# Tuning a nanobody against a halobacterial cupin

Target, a cupin domain-containing protein from Halobacteria: MPHQYTITQIRDLDREEAPKSGTAYGDLTAELGCTEIALRIWFLEPGDEITYHRETEQEELYYVIDGPGQMRIEGEAIEVPEDSVVRVPPESARQVFNDSPEGIHTWLIAGAPKDESEAEYIEL

Starting nanobody: QVKLEESGGGSVQTGGSLRLTCAASGRISSSVIIGWFRQAPGKEREFVSGINLRSGRTGYADSVKGRFTISRDNAKNTVDLQMNSLKPEDTAIYYCAALVRERRNGRAIREYYWGQGTQVTVSS

Predicted structure:
């Protein structure tokens, strides 16, 4: 079997908590050994969010596995149907959040380049 | 820091109505979700309905959709659950709960507060 690829199951990931938001995630970048792509799976409980921000370099893809999910993009709140993918260029302010009183939203979020990008956090 | 007091429970016949009130006091932030849960004898506590006080977004368990309505009164600082078309299966202790999210030293903290519960009995 070639050693040029890695397989992992999301259910096997340790969950960590983001320092600013407290939102739970699994670090697929580290688990898969990604060199160019940042990849995390996020589990947003009621009231959870990822901090509203833009990037200097990183283009991001947002895939809602369990939804519908909620995003804020350039100040506009939108509902994203389950099984949708959203591309966000670096300069666009973005956030995912769960303001529902019950239920978890699950997002797979990829960004490239993994390095050489900085988050600019934005007050709402 | 948050105190919750339920009222409005009692006994009714099948098809009757009751209105539960949850009065919240203490420190309420903009990130508060207020919900109703219920527990029948020998069963696990289950979600009934909730409201996100910042966004106004509501949610309902499938078993009560169309029969129960959650609403808030910001002037009185209360959250009400109007329960119509009651069935014997709705018999339970109903608990008001608050999920309060705060930021402390840049870190998000989740705290859950529960009321004492109020009995609802629906007879055949």
């Amino acid at each position: 079997m070639p050693h040029q690829y890695t397989i992992t199951q999301i259910r096997d990931l340790d969950r960590e908590e983001a320092p600013k938001s407290g939102t739970a995630y699994g670090d697929l970048t580290a688990e898969l050994g990604c060199t160019e792509i940042a990849l995390r799976i996020w589990f947003l409980e009621p009231g959870d969010e990822i901090t509203y921000h833009r990037e200097t370099e990183q283009e991001e893809l947002y895939y809602v596995i369990d939804g519908p999910g909620q995003m804020r993009i350039e100040g506009e709140a939108i509902e994203v149907p389950e099984d949708s993918v959203v591309r966000v260029p670096p300069e666009s302010a973005r956030q995912v959040f769960n303001d529902s009183p019950e239920g978890i939203h699950t997002w797979l979020i990829a960004g490239a380049p993994k390095d050489e990008s900085e988050a600019e956090y934005i007050e709402l | 820091q948050v105190k919750l007091e339920e009222s409005g429970g009692g006994s009714v016949q099948t098809g009757g109505s009751l209105r539960l009130t949850c009065a919240a006091s203490g420190r309420i932030s903009s990130s508060v979700i207020i919900g109703w849960f219920r527990q029948a004898p020998g069963k696990e506590r289950e979600f009934v309905s909730g409201i996100n006080l910042r966004s106004g977004r509501t949610g309902y368990a499938d078993s009560v959709k169309g029969r129960f309505t959650i609403s808030r009164d910001n002037a009185k600082n209360t959250v009400d659950l109007q329960m119509n078309s009651l069935k014997p299966e709705d018999t339970a202790i109903y608990y008001c709960a608050a999920l309060v999210r705060e930021r402390r030293n840049g870190r998000a903290i989740r705290e859950y507060y529960w009321g004492q519960g109020t009995q609802v009995t629906v007879s055949s």

The site comprised target loops P19–S21, E45–E49 and N98–E102, with nearby residues including Q70, R72, E79 and F97. It was largely acidic, with nonpolar surfaces at prolines P46 and P101. Numbering is sequential along each chain, not by an antibody scheme, and CDR1–3 are the nanobody's binding loops. All structures and outcomes were computed, not measured.

## 1. L53W + R110K

L53W in CDR2 and R110K in CDR3 left predicted binding about the same. The lysine kept the arginine's salt bridge to target D48 and added target E45, but binder S55 stopped packing against target D99. Neither residue at position 53 made a steady contact. The starting design remained the running best.

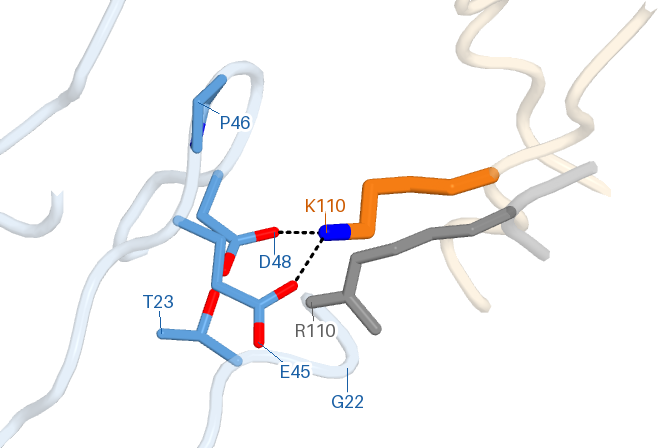
R110K is shown with the old side chain gray, the new one orange, and target residues, including E45 and D48, blue. The close-ups each come from a single predicted structure, whose polar contacts are dashed; the discussion ignores those that don't recur across predictions.

## 2. N52G

N52G in CDR2 gave a poorer predicted binder. Removing the asparagine cost a hydrogen bond to the backbone of target D99, which also lost its salt bridge with binder R57. Binder R54 gained a backbone hydrogen bond there but approached target R72, probably an unfavorable meeting of positive charges.

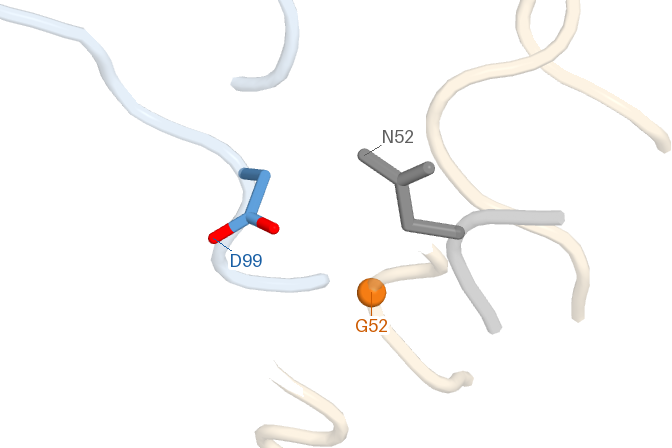
N52G is shown beside target D99.

## 3. G50T + G106F

G50T in CDR2 with G106F in CDR3 greatly reduced predicted binding. The glycines had grazed target P101 and P19, respectively, and the mutant could not be placed reliably. Either larger residue may have crowded the interface or distorted its loop.

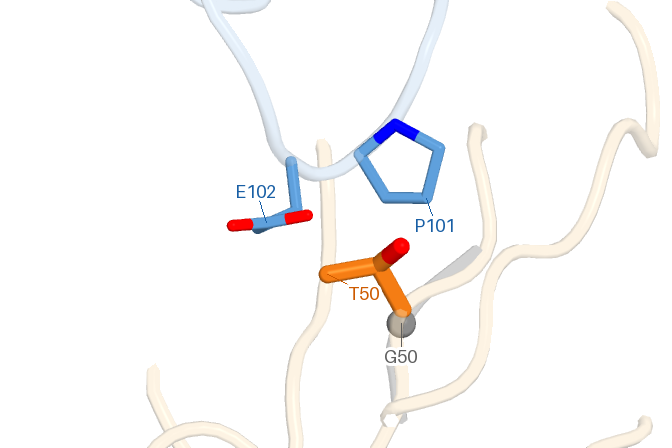
G50T is shown near target P101 and E102, with the mutant laid onto the earlier pose.

## 4. R54E + R110K

R54E in CDR2 with R110K improved predicted binding, and this mutant became the running best. Binder K110 again bridged target E45 and D48, while binder A108 replaced R103 in bonding to the backbone of target K20. The new glutamate had no steady partner, though it may have eased repulsion near target R72. Neither change was tested alone, so the credit belonged to the pair.

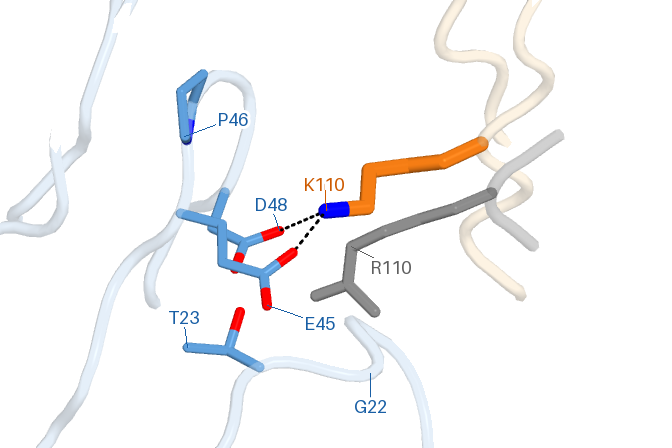
R110K is shown with target E45, P46 and D48.

## 5. I33D

The CDR1 mutant I33D was far inferior by the score. Isoleucine had rested against target P46 and P101, whereas aspartate yielded no dependable binding arrangement. A negative charge probably suited neither the proline rings nor their acidic surroundings.

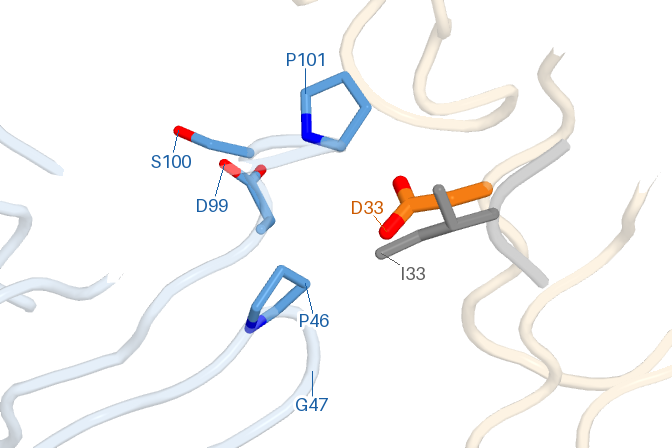
I33D is shown among target P46, D99 and P101.

## 6. N52I

With N52I, predicted binding was reduced. Isoleucine traded the hydrogen bond to the target D99 backbone for packing along target D99–P101. Hydrogen bonds appeared elsewhere, but binder S55 lost its bond to target D99, and binder R57 its salt bridge to target E79. The branched side chain may have disturbed this polar network.

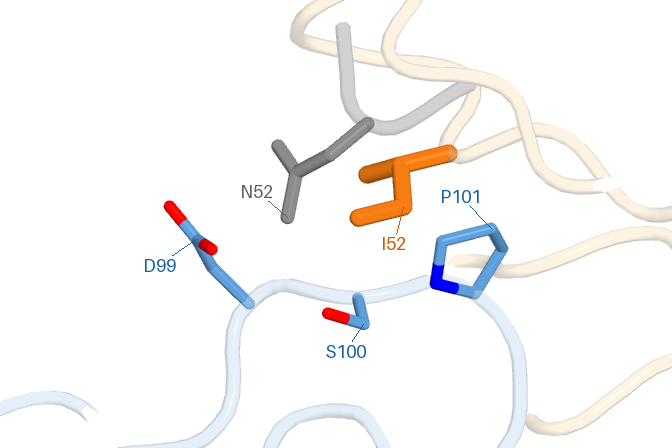
N52I is shown against target D99, S100 and P101.

## 7. G50P + L99M

G50P with L99M in CDR3 made a much poorer predicted binder. The glycine had skimmed target P101 and the leucine had packed against target P46, but the mutant's placement was uncertain. A second setback involving binder G50 suggested a need for glycine, although both mutants carried another change.

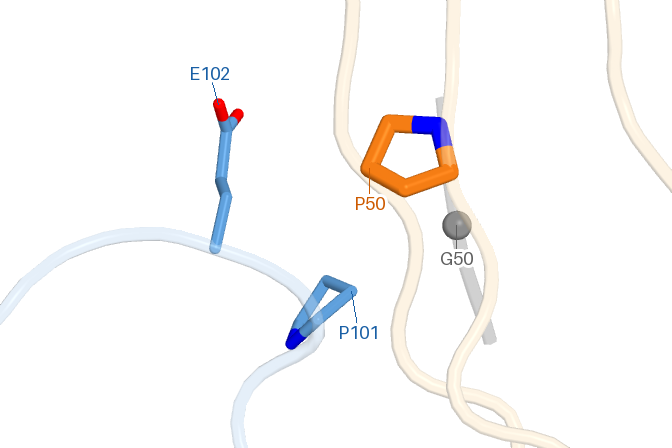
G50P is shown near target P101 and E102.

## 8. I33N + R103L

I33N with R103L in CDR3 scored about level with the running best and was not kept. Asparagine still packed against target P101 and added a hydrogen bond to the target S100 backbone, while leucine gave up the arginine's salt bridge to target E49. Since asparagine resembles aspartate in size, charge seemed the likelier problem with I33D.

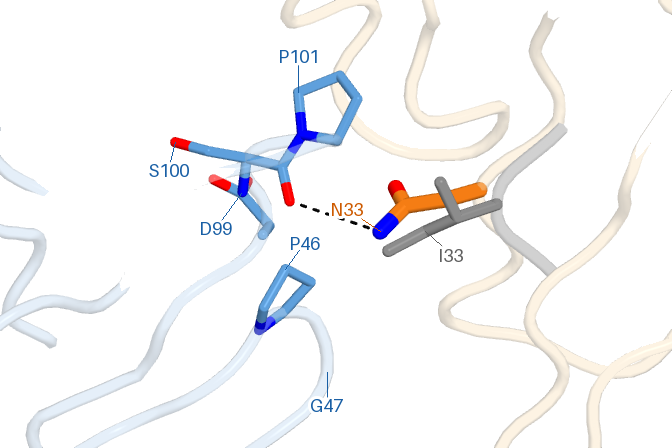
I33N is shown with target P46, S100 and P101.

## 9. S55P + L99P

Predicted binding fell sharply with S55P in CDR2 and L99P. The serine's hydrogen bond to target D99 disappeared, as did the leucine's packing against target P46. Proline restricts the backbone and cannot donate a hydrogen bond, so either change may also have reshaped its loop.

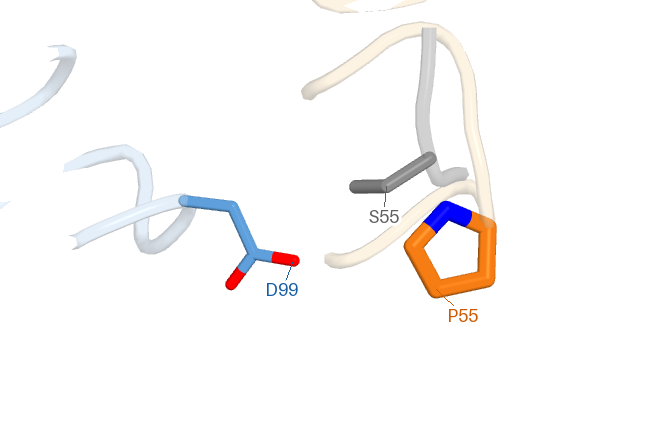
S55P is shown beside target D99.

## 10. I51T

I51T in CDR2 left predicted binding essentially unchanged and was not carried forward. Both side chains only brushed target P101, suggesting a minor role at the interface. Binder R101 lost its salt bridge to target D48 without evident cost.

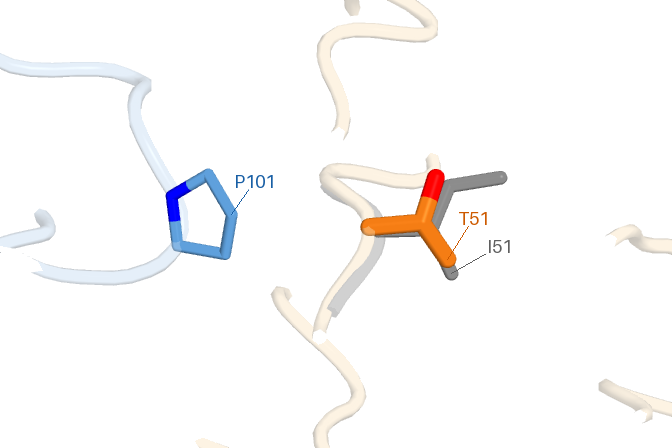
I51T is shown near target P101.

## 11. N52G

N52G, now made on the R54E + R110K background, gave a better predicted binder and became the running best. Target D99 again lost its hydrogen bond from the asparagine and its salt bridge with binder R57, but binder V32 and I33 packed against it. Binder E54 also formed a salt bridge with target R72.

Glycine apparently let binder position 54 approach target R72 in both backgrounds. That would mean repulsion for arginine and attraction for glutamate, plausibly explaining why one change had opposite outcomes.

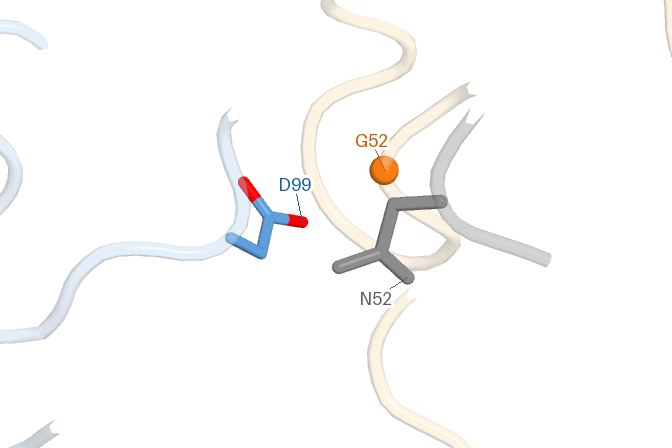
N52G is shown next to target D99.

## 12. L53W

L53W alone was inferior by the score. Like leucine, tryptophan scarcely reached target D99. Binder R101 regained its salt bridge to target D48, but binder E54 stopped packing against target F97, suggesting that the bulky ring unsettled its neighbor.

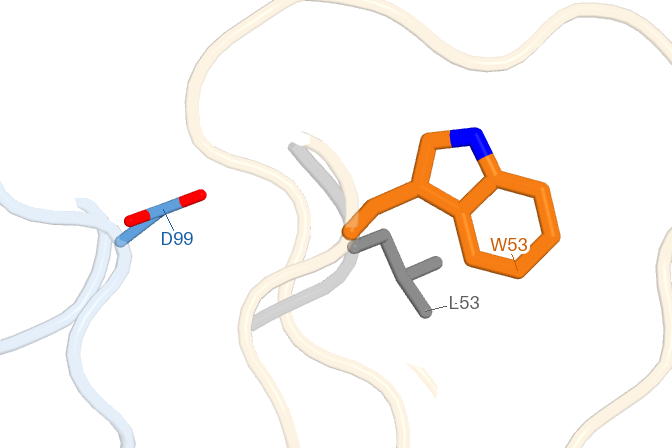
L53W is shown near target D99.

## 13. G52N + L53Y

Together, G52N and L53Y reduced predicted binding. Asparagine's hydrogen bond and the binder R57 salt bridge returned to target D99, but binder V32 and I33 no longer packed there, and binder E54 lost target R72. Tyrosine found no steady partner. The contacts largely reversed those of mutant 11, which pointed to position 52 without excluding an effect of L53Y.

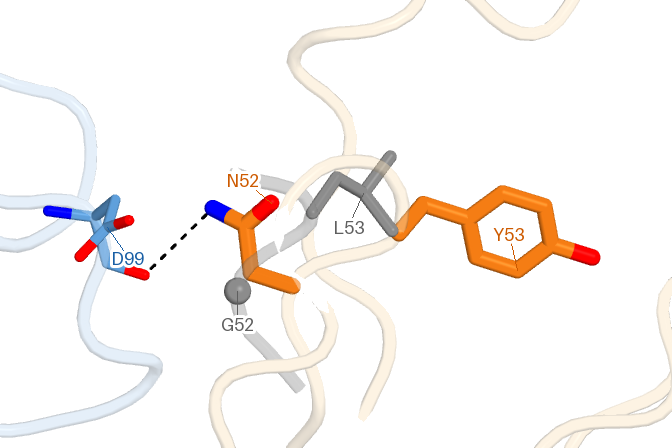
G52N and L53Y are shown with target D99.

## 14. R57P + L99W

R57P in CDR2 with L99W produced a far poorer predicted binder. The arginine had formed a salt bridge with target E79, packed against target Q70, and hydrogen-bonded to target S100, H105 and the P68 and G69 backbones. The leucine by then only grazed target P46 and G47. No reliable complex emerged, and losing the arginine's network was a plausible cause, though tryptophan's bulk could have contributed.

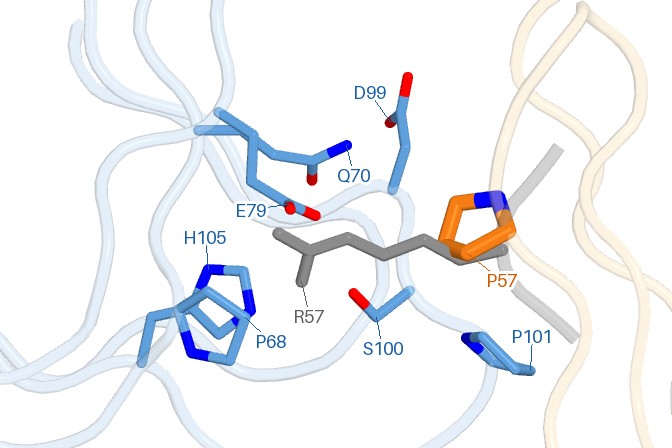
R57P is shown among target P68, Q70, E79, S100 and H105.

## 15. R57F + G59I

The CDR2 pair R57F + G59I was inferior by the score. The nanobody shifted, with phenylalanine lying against target Q70, A77–E79 and F97, and isoleucine against target S100. This packing apparently could not make up for the arginine's polar bonds and other losses, including the contact of binder I33 with target P46.

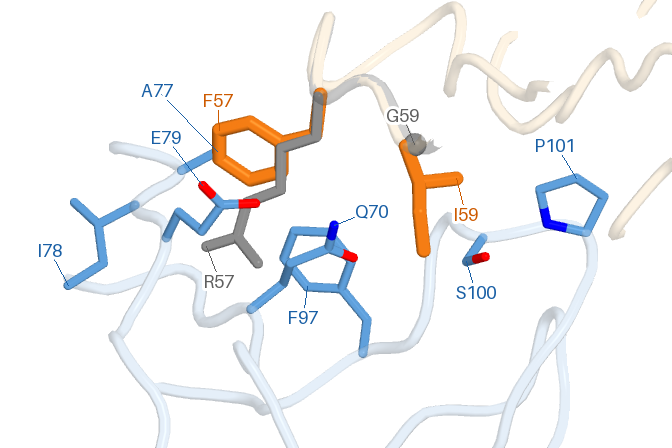
R57F and G59I are shown with target Q70, E79, F97 and S100, with the old binder laid onto the new pose.

## 16. T58V

T58V in CDR2 made no appreciable difference to predicted binding and was not kept. These similarly shaped residues both made only glancing contact with target P101, so the threonine hydroxyl seemed dispensable.

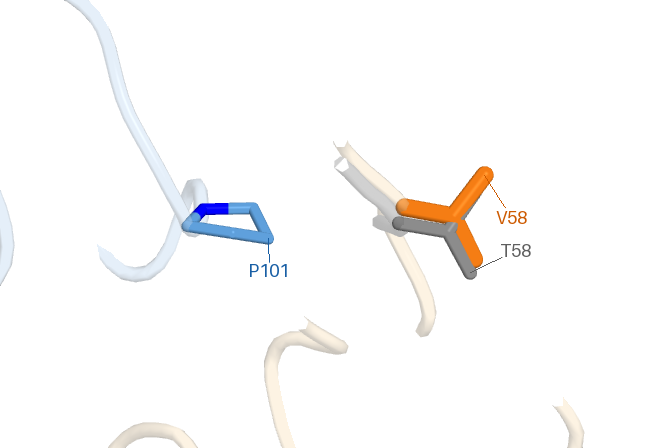
T58V is shown near target P101.

## 17. G59T

G59T strongly reduced predicted binding. Threonine packed against target P101 and E102, which glycine had hardly touched. However, binder Y60 lost its backbone hydrogen bond to target E102, and binder V32 its packing against target D99. The added side chain may have prevented close approach of the backbone.

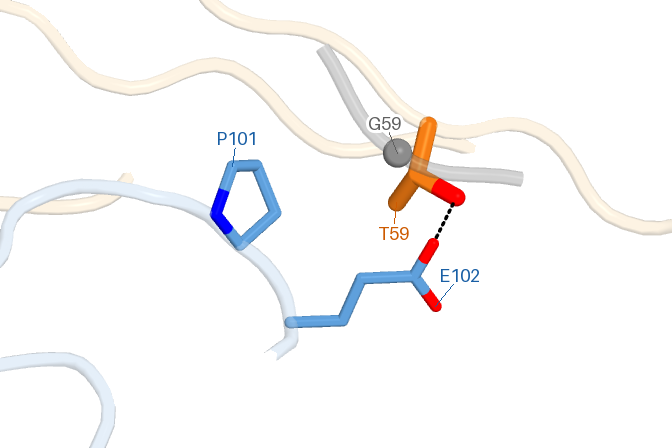
G59T is shown against target P101 and E102.

## The final design and what the target favors

The overall best was mutant 11, carrying N52G + R54E + R110K, a far better predicted binder than the start, with a confidently modelled interface.

Final sequence: QVKLEESGGGSVQTGGSLRLTCAASGRISSSVIIGWFRQAPGKEREFVSGIGLESGRTGYADSVKGRFTISRDNAKNTVDLQMNSLKPEDTAIYYCAALVRERRNGRAIKEYYWGQGTQVTVSS

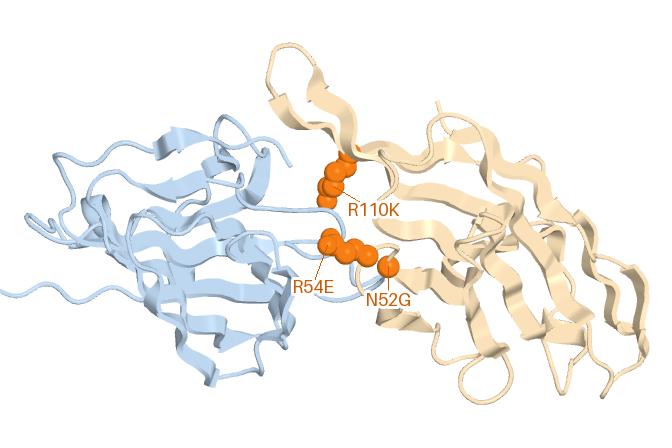
The final complex is shown with the target pale blue, the binder pale orange, and side chains that differ from the start as orange spheres.

The predictions favored charges matched to local partners: binder R57 for target E79 and nearby hydrogen-bond acceptors, binder R101 for target E49, and binder K110 for target E45 and D48. Even on this acidic site they favored a negative binder E54 facing target R72, together with glycine at position 52.

Around the target's D99–E102 loop, they favored an uncharged side chain at binder position 33, nonpolar packing from binder V32 and F47, and hydrogen bonds from binder S55 and the Y60 backbone. Glycine was preferred at binder position 59 and, less certainly, 50. They disfavored aspartate at binder position 33, bulk at 52, large rings at 53, and the mutants that replaced R57 or put proline into the binding loops.